The target was a bacterial N-acetyltransferase: MIHESAIIDLGAEIHPDAKIWHFVHVCAGAKVAERVVLGQNVYVGPGVEIGAGTRVQNNVSVYEGVCLEDEVFVGPSVVFTNVKFPRAHVSRRHQFGKTVVRRGATIGANATIVCGVEIGEFSMVGAGAVVTKDVPPYALVIGVPAQVVGRMCECGVPLDGEHCPECAKS

The starting binder was a nanobody, numbered sequentially like the target: EVQLQESGGGLVQAGGSLRLSCAASGSPLSIYLVGWYRQAPGKQREVVAVILPRGGTWYVDSVKGRFTISRDNAKNTVYLQMNSLKPEDTAVYYCNVQDLTGELPSEWGKGTLVTVSS

All structures and binding effects described here came from computation rather than measurement.

The first trial, Leu33→Met/Leu52→Ser, was predicted to diminish binding greatly. In the starting binder, Leu33 of CDR1 lay against target Ile142, and Leu52 of CDR2 against target Leu140 and Pro158. The mutant could not be placed reliably on the target. A small, polar serine probably covered this hydrophobic surface poorly, although its effect could not be separated from that of the methionine.

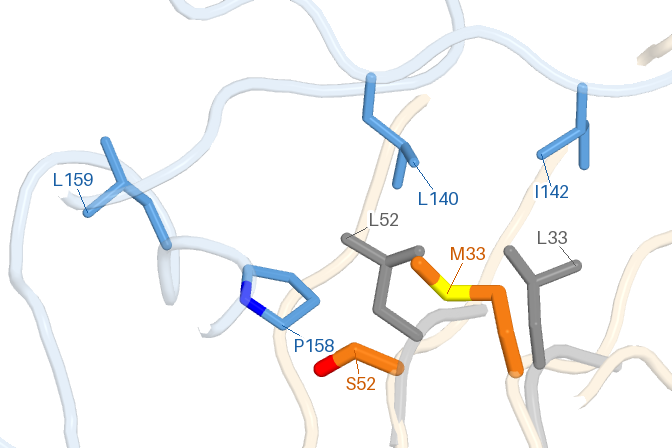
Leu33→Met/Leu52→Ser, with old side chains in gray, new ones in orange, and target Leu140, Ile142 and Pro158 in blue. In every panel, a dashed line is a polar contact in that particular model; the text counts only contacts that most of the models share.

In the second trial, Gly56→Asn in CDR2, computed binding went down sharply. Gly56 had only grazed target Leu159 and Asp160, and no dependable complex emerged with asparagine. Such faint contacts did not explain the loss; the loop may have needed a backbone conformation that glycine adopts more easily.

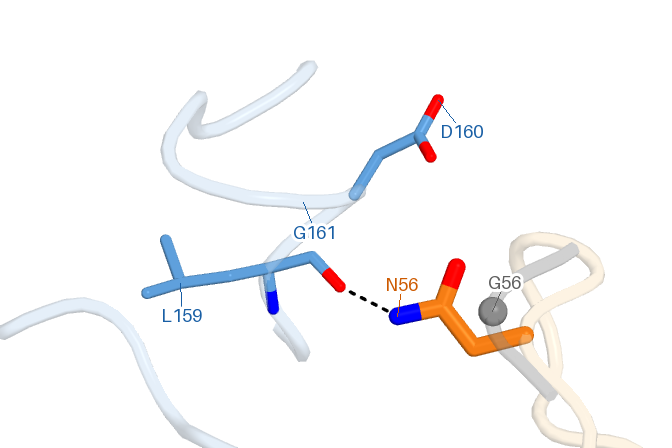
Gly56→Asn beside target Leu159, Asp160 and Gly161.

The third trial, Leu100→Val in CDR3, made the nanobody much less likely to bind, by the model. Leu100 had rested its side chain on target Leu140 while its backbone hydrogen-bonded to that of target Ala127. The mutant's position was uncertain, but valine, shorter and branched nearer the backbone, could have compromised both interactions.

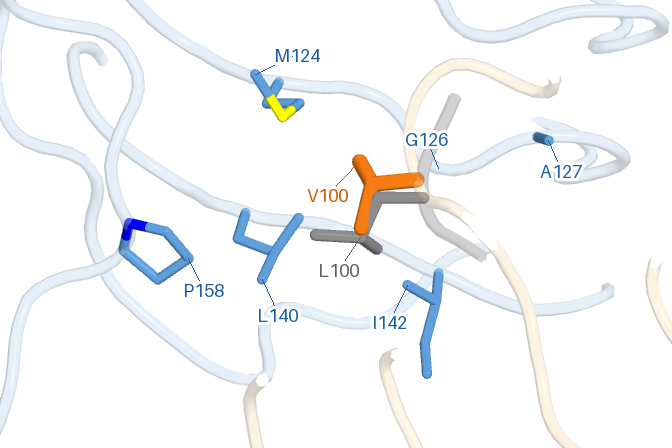
Leu100→Val among target Met124, Ala127, Leu140 and Pro158.

The fourth trial, Val50→Ala/Gln98→Asp, was predicted to boost binding greatly. In CDR3, Gln98 had only brushed target Ala127 and Ile142, whereas Asp98 formed a hydrogen bond to the Ala127 backbone, a role well suited to a short carboxylate. In CDR2, Val50 had leaned on target Val149, while the smaller Ala50 just reached target Ile142.

The whole binder also shifted. Its Leu33 gained contact with target Leu140, and its framework residues Tyr37 and Val47 met target Gly143 and Gln147, respectively. Backbone hydrogen bonds from binder Leu100 to target Ala127 and from binder Thr101 to target Ala109 were lost. The new fit apparently outweighed those losses, though neither mutation could be credited alone. The double mutant became the parent sequence for subsequent work.

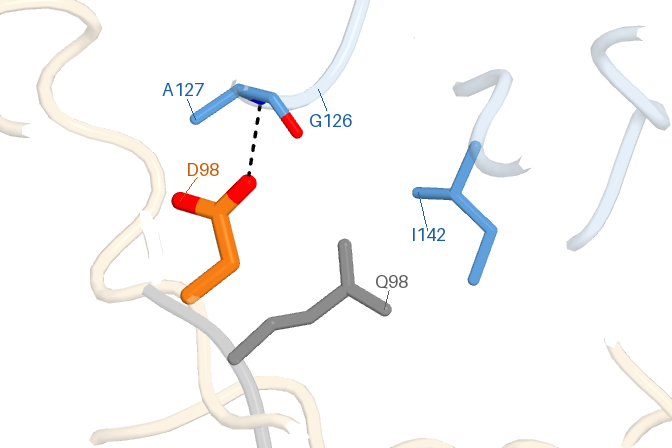
Gln98→Asp with target Gly126, Ala127 and Ile142.

With Thr101→Lys/Gly102→Tyr in CDR3, the fifth trial, computed binding fell far below that of the new parent sequence. Thr101 had lightly touched target Phe73 and Thr106, and Gly102 had taken over the backbone hydrogen bond to target Ala109. The mutant had no convincing binding mode. Either larger side chain might have hindered the close approach of the two backbones.

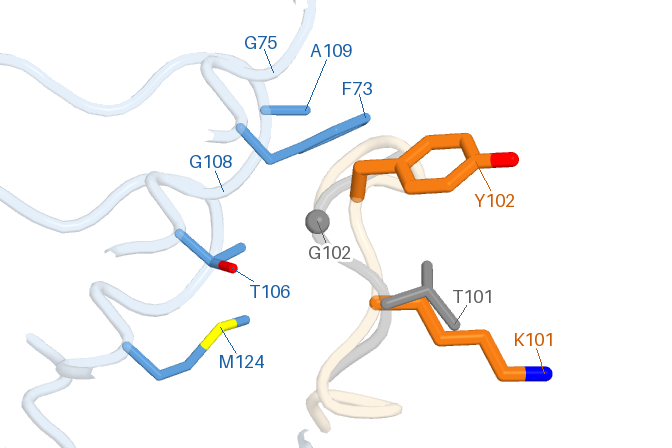
Thr101→Lys/Gly102→Tyr near target Phe73, Thr106 and Ala109.

The sixth trial, Gly102→Val alone, was predicted to diminish binding severely. The parent sequence's arrangement, with Gly102 bonded to the target Ala109 backbone, gave way to an ill-defined complex. Replacing this glycine was therefore enough to do harm, suggesting that the site required its small size or its conformational freedom.

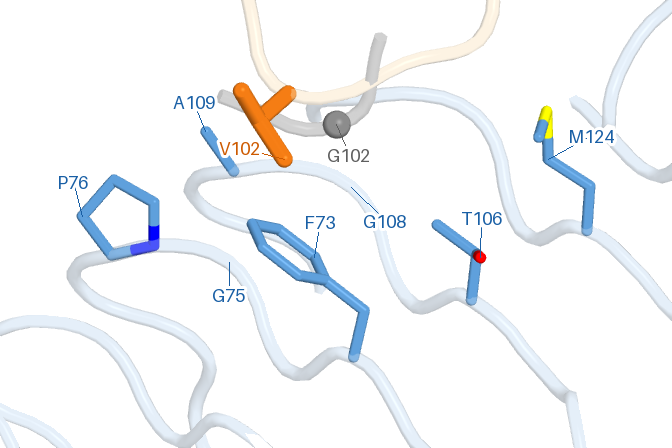
Gly102→Val near target Phe73, Gly108 and Ala109.

In the seventh trial, Leu33→Trp, binding became far less likely, by the model. Leu33 had nestled against target Leu140 and Ile142, and the mutant could not be positioned with confidence. Tryptophan is also hydrophobic, but its broad, rigid ring was probably too large for this meeting of aliphatic side chains.

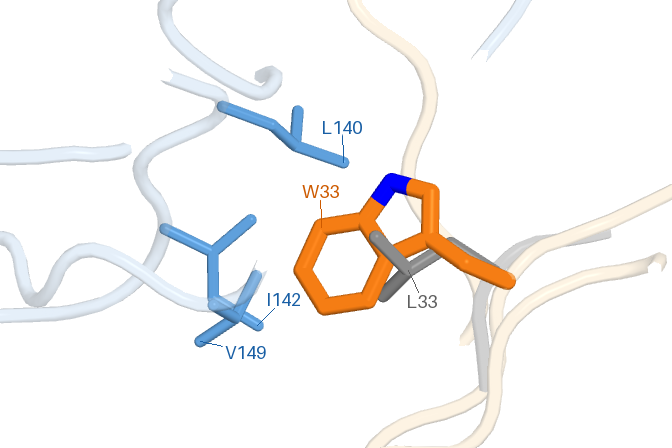
Leu33→Trp overlaid on the parent sequence's pose, with target Leu140, Ile142 and Val149.

The eighth trial, Leu100→Tyr, sent computed binding steeply down. In the parent sequence, Leu100 occupied a nonpolar patch formed by target Met124, Leu140 and Pro158; tyrosine yielded no trustworthy arrangement. Together with the earlier valine result, this suggested a preference for leucine's shape over either a shorter chain or a longer, hydroxyl-bearing ring.

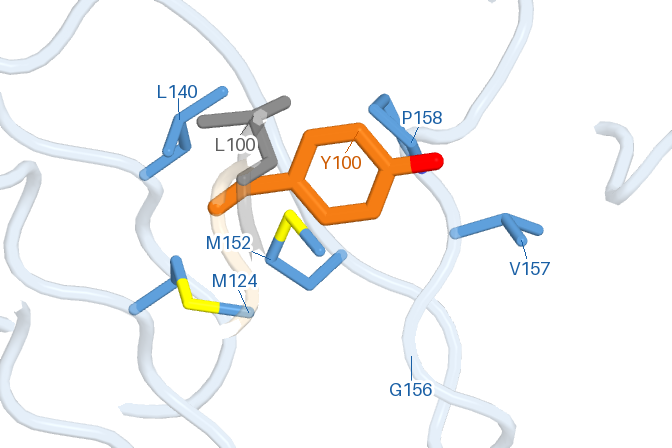
Leu100→Tyr among target Met124, Leu140 and Pro158.

Arg54→Val in CDR2, the ninth trial, was predicted to diminish binding substantially. Valine still lay against target Asp160 and Pro165, as arginine had, but binder Tyr37 lost its contact with target Gly143. The local contacts thus offered little explanation. Removing a positive charge near the target's acidic Asp160 and Glu166 may have contributed.

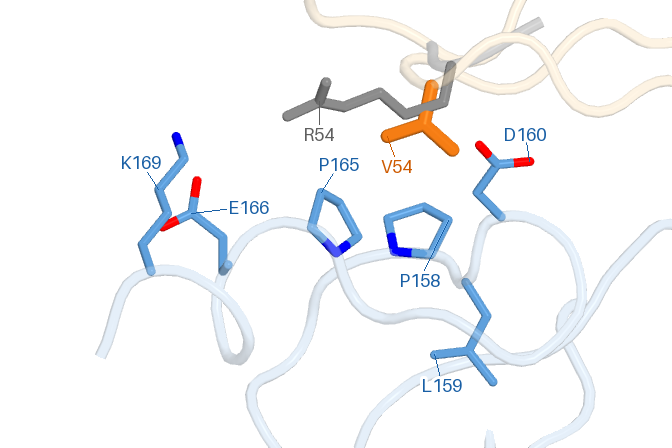
Arg54→Val beside target Asp160, Pro165, Glu166 and Lys169.

The tenth trial, Trp58→Met/Ser106→Ala, left the nanobody much less likely to bind, by the model. Trp58 in CDR2 had covered target Gln147 and Val149 and hydrogen-bonded to the backbone of target Val148, while Ser106 in CDR3 had merely skimmed target Ala127. No reliable complex was obtained. Losing the tryptophan seemed the likelier cause, but the paired mutations left that open.

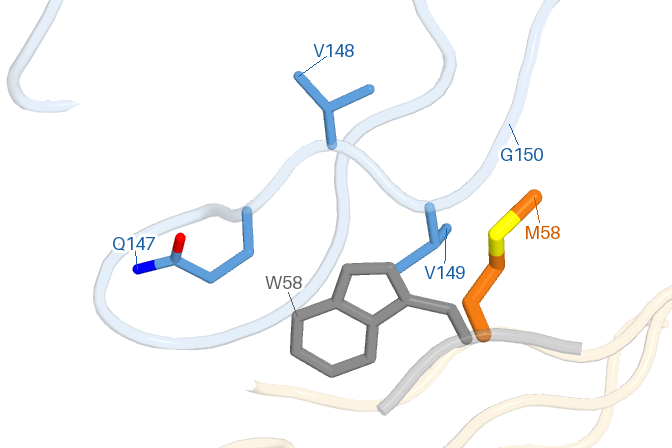
Trp58→Met with target Gln147, Val148, Val149 and Gly150.

In the eleventh trial, Trp58→Val by itself, computed binding dropped heavily. The mutant's placement was unresolved, but valine has neither the reach of an indole ring across target Gln147 and Val149 nor a side-chain donor for the Val148 backbone. A change at this position alone was sufficient for a large predicted loss.

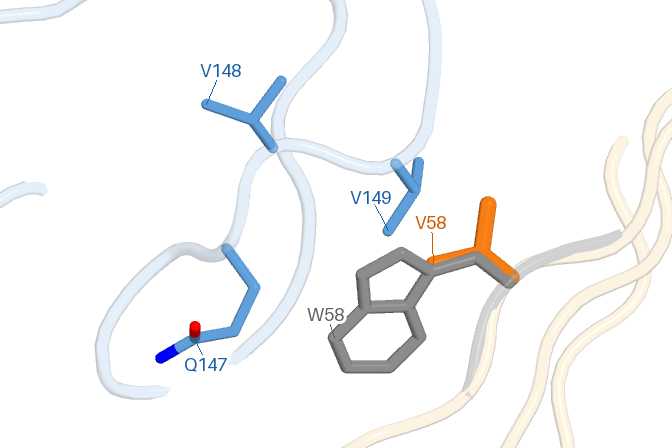
Trp58→Val superimposed on the parent sequence's pose, beside target Gln147, Val148 and Val149.

The twelfth trial, Leu33→Ala/Trp58→Phe, was predicted to diminish binding strongly. Alanine removed most of the side chain that had met target Leu140 and Ile142, while phenylalanine kept an aromatic face but lacked the ring NH available to target Val148. Either change could have accounted for the mutant's failure to settle into a credible complex.

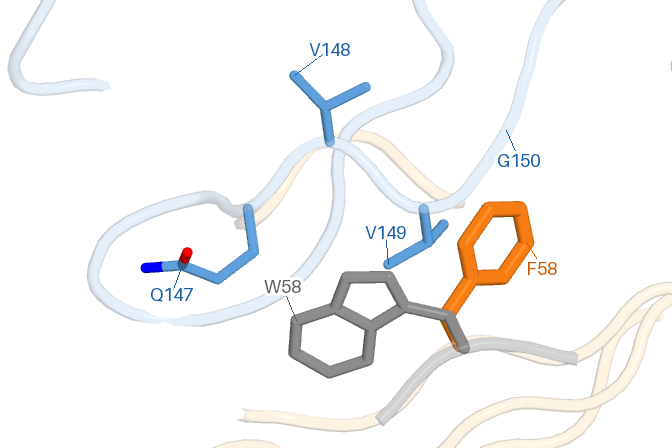
Trp58→Phe laid over the parent sequence's pose, with target Gln147 through Gly150.

With Trp58→Gln, the thirteenth trial, computed binding went down by a wide margin. Glutamine could in principle donate a hydrogen bond to target Val148, yet no well-defined complex resulted. A flexible polar chain was presumably a poor substitute for a flat ring lying over target Gln147 and Val149.

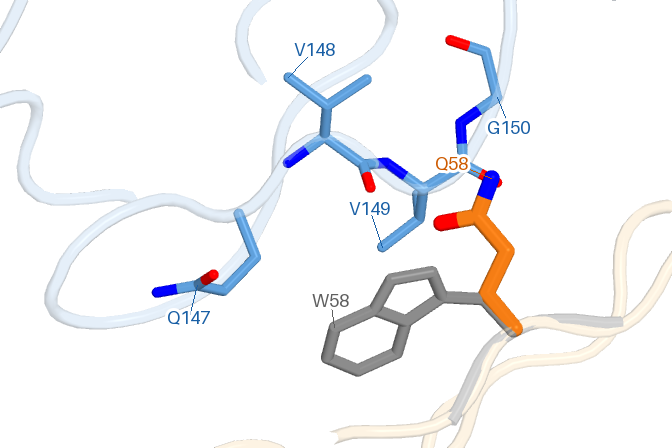
Trp58→Gln overlaid on the parent sequence's pose, along target Gln147 through Gly150.

The fourteenth trial, Trp58→Tyr, made binding far less likely, by the model. Tyrosine offered both a ring and a donor, but the mutant still could not be located securely on the target. Its ring is smaller and its donor differently placed, so it probably could not cover target Gln147 and Val149 while also bonding to Val148.

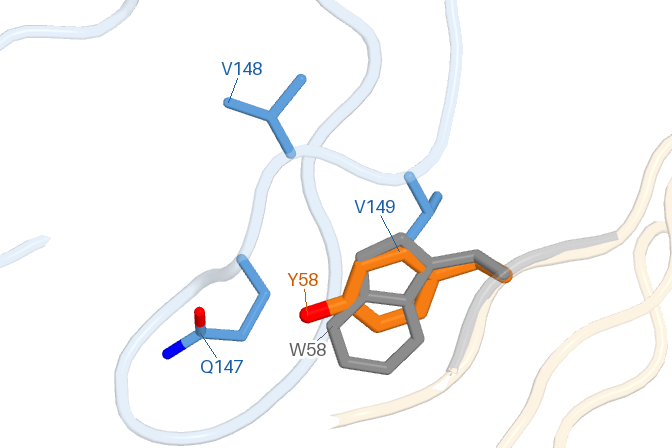
Trp58→Tyr superimposed on the parent sequence's pose, next to target Gln147, Val148 and Val149.

Leu104→Thr in CDR3, the fifteenth trial, was predicted to boost binding. Both residues made only glancing contact with target Ala109 and Ala127, so the contacts did not account for the gain. A smaller, more polar side chain may have suited a position with little to pack against. The mutation was kept in the parent sequence.

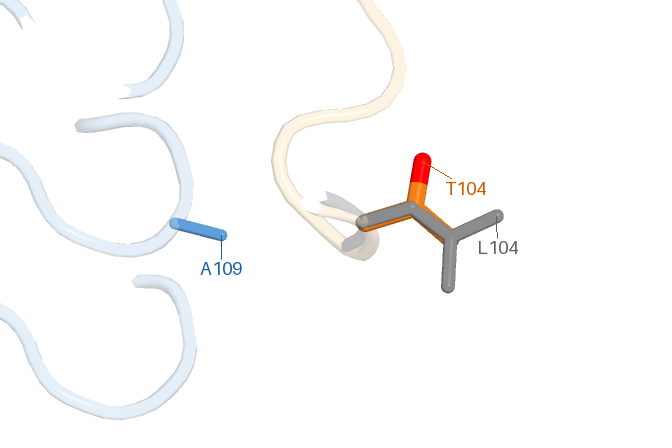
Leu104→Thr near target Ala109.

In the sixteenth trial, Trp58→Leu, computed binding went down greatly relative to the updated parent sequence. Leucine retained contact with target Val149 but gave up both target Gln147 and the hydrogen bond to Val148. Elsewhere, binder Leu100 parted from target Leu140, and binder Arg54 gained a salt bridge with target Glu166. That ion pair apparently could not make up for the lost packing and hydrogen bond.

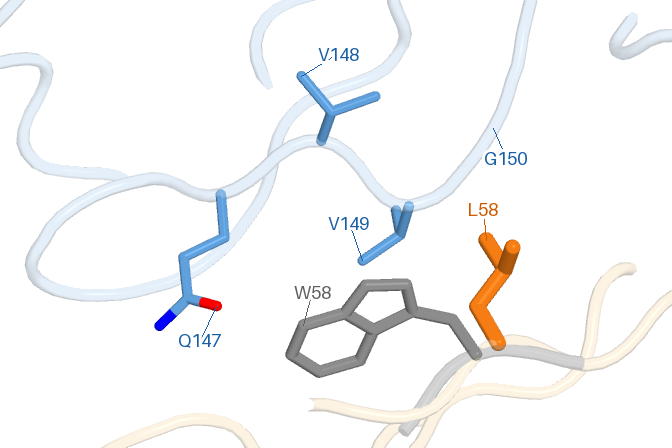
Trp58→Leu with target Gln147, Val148, Val149 and Gly150.

The best design carried Val50→Ala/Gln98→Asp/Leu104→Thr and was, by the model, far more likely to bind than the starting nanobody, with a confidently predicted interface. Its sequence was: EVQLQESGGGLVQAGGSLRLSCAASGSPLSIYLVGWYRQAPGKQREVVAAILPRGGTWYVDSVKGRFTISRDNAKNTVYLQMNSLKPEDTAVYYCNVDDLTGETPSEWGKGTLVTVSS

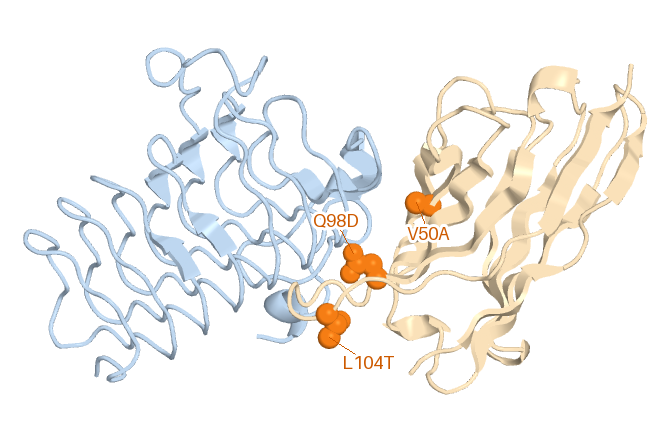
The whole final complex, with the target in pale blue, the binder in pale orange, and side chains that differ from the start as orange spheres.

Overall, the predictions favored closely fitted hydrophobic side chains combined with hydrogen bonds to the target's backbone. Leucine was preferred at binder position 33, against target Leu140 and Ile142, and at position 100, against target Met124, Leu140 and Pro158. Position 58 called for tryptophan, which both covered the target's Gln147–Val149 strand and bonded to it. Glycine was favored at 102, where the backbone paired with target Ala109, and arginine at 54, beside an acidic target loop.

Alanine at binder position 50 and aspartate at 98 were favored as a pair, with the aspartate bonding to target Ala127 and framework Tyr37 and Val47 joining the interface. Threonine was preferred to leucine at the lightly engaged position 104. The changes to avoid, by the model, were replacing Trp58, resizing Leu33 or Leu100, exchanging Arg54 for a small nonpolar residue, and adding side chains at Gly56 or Gly102.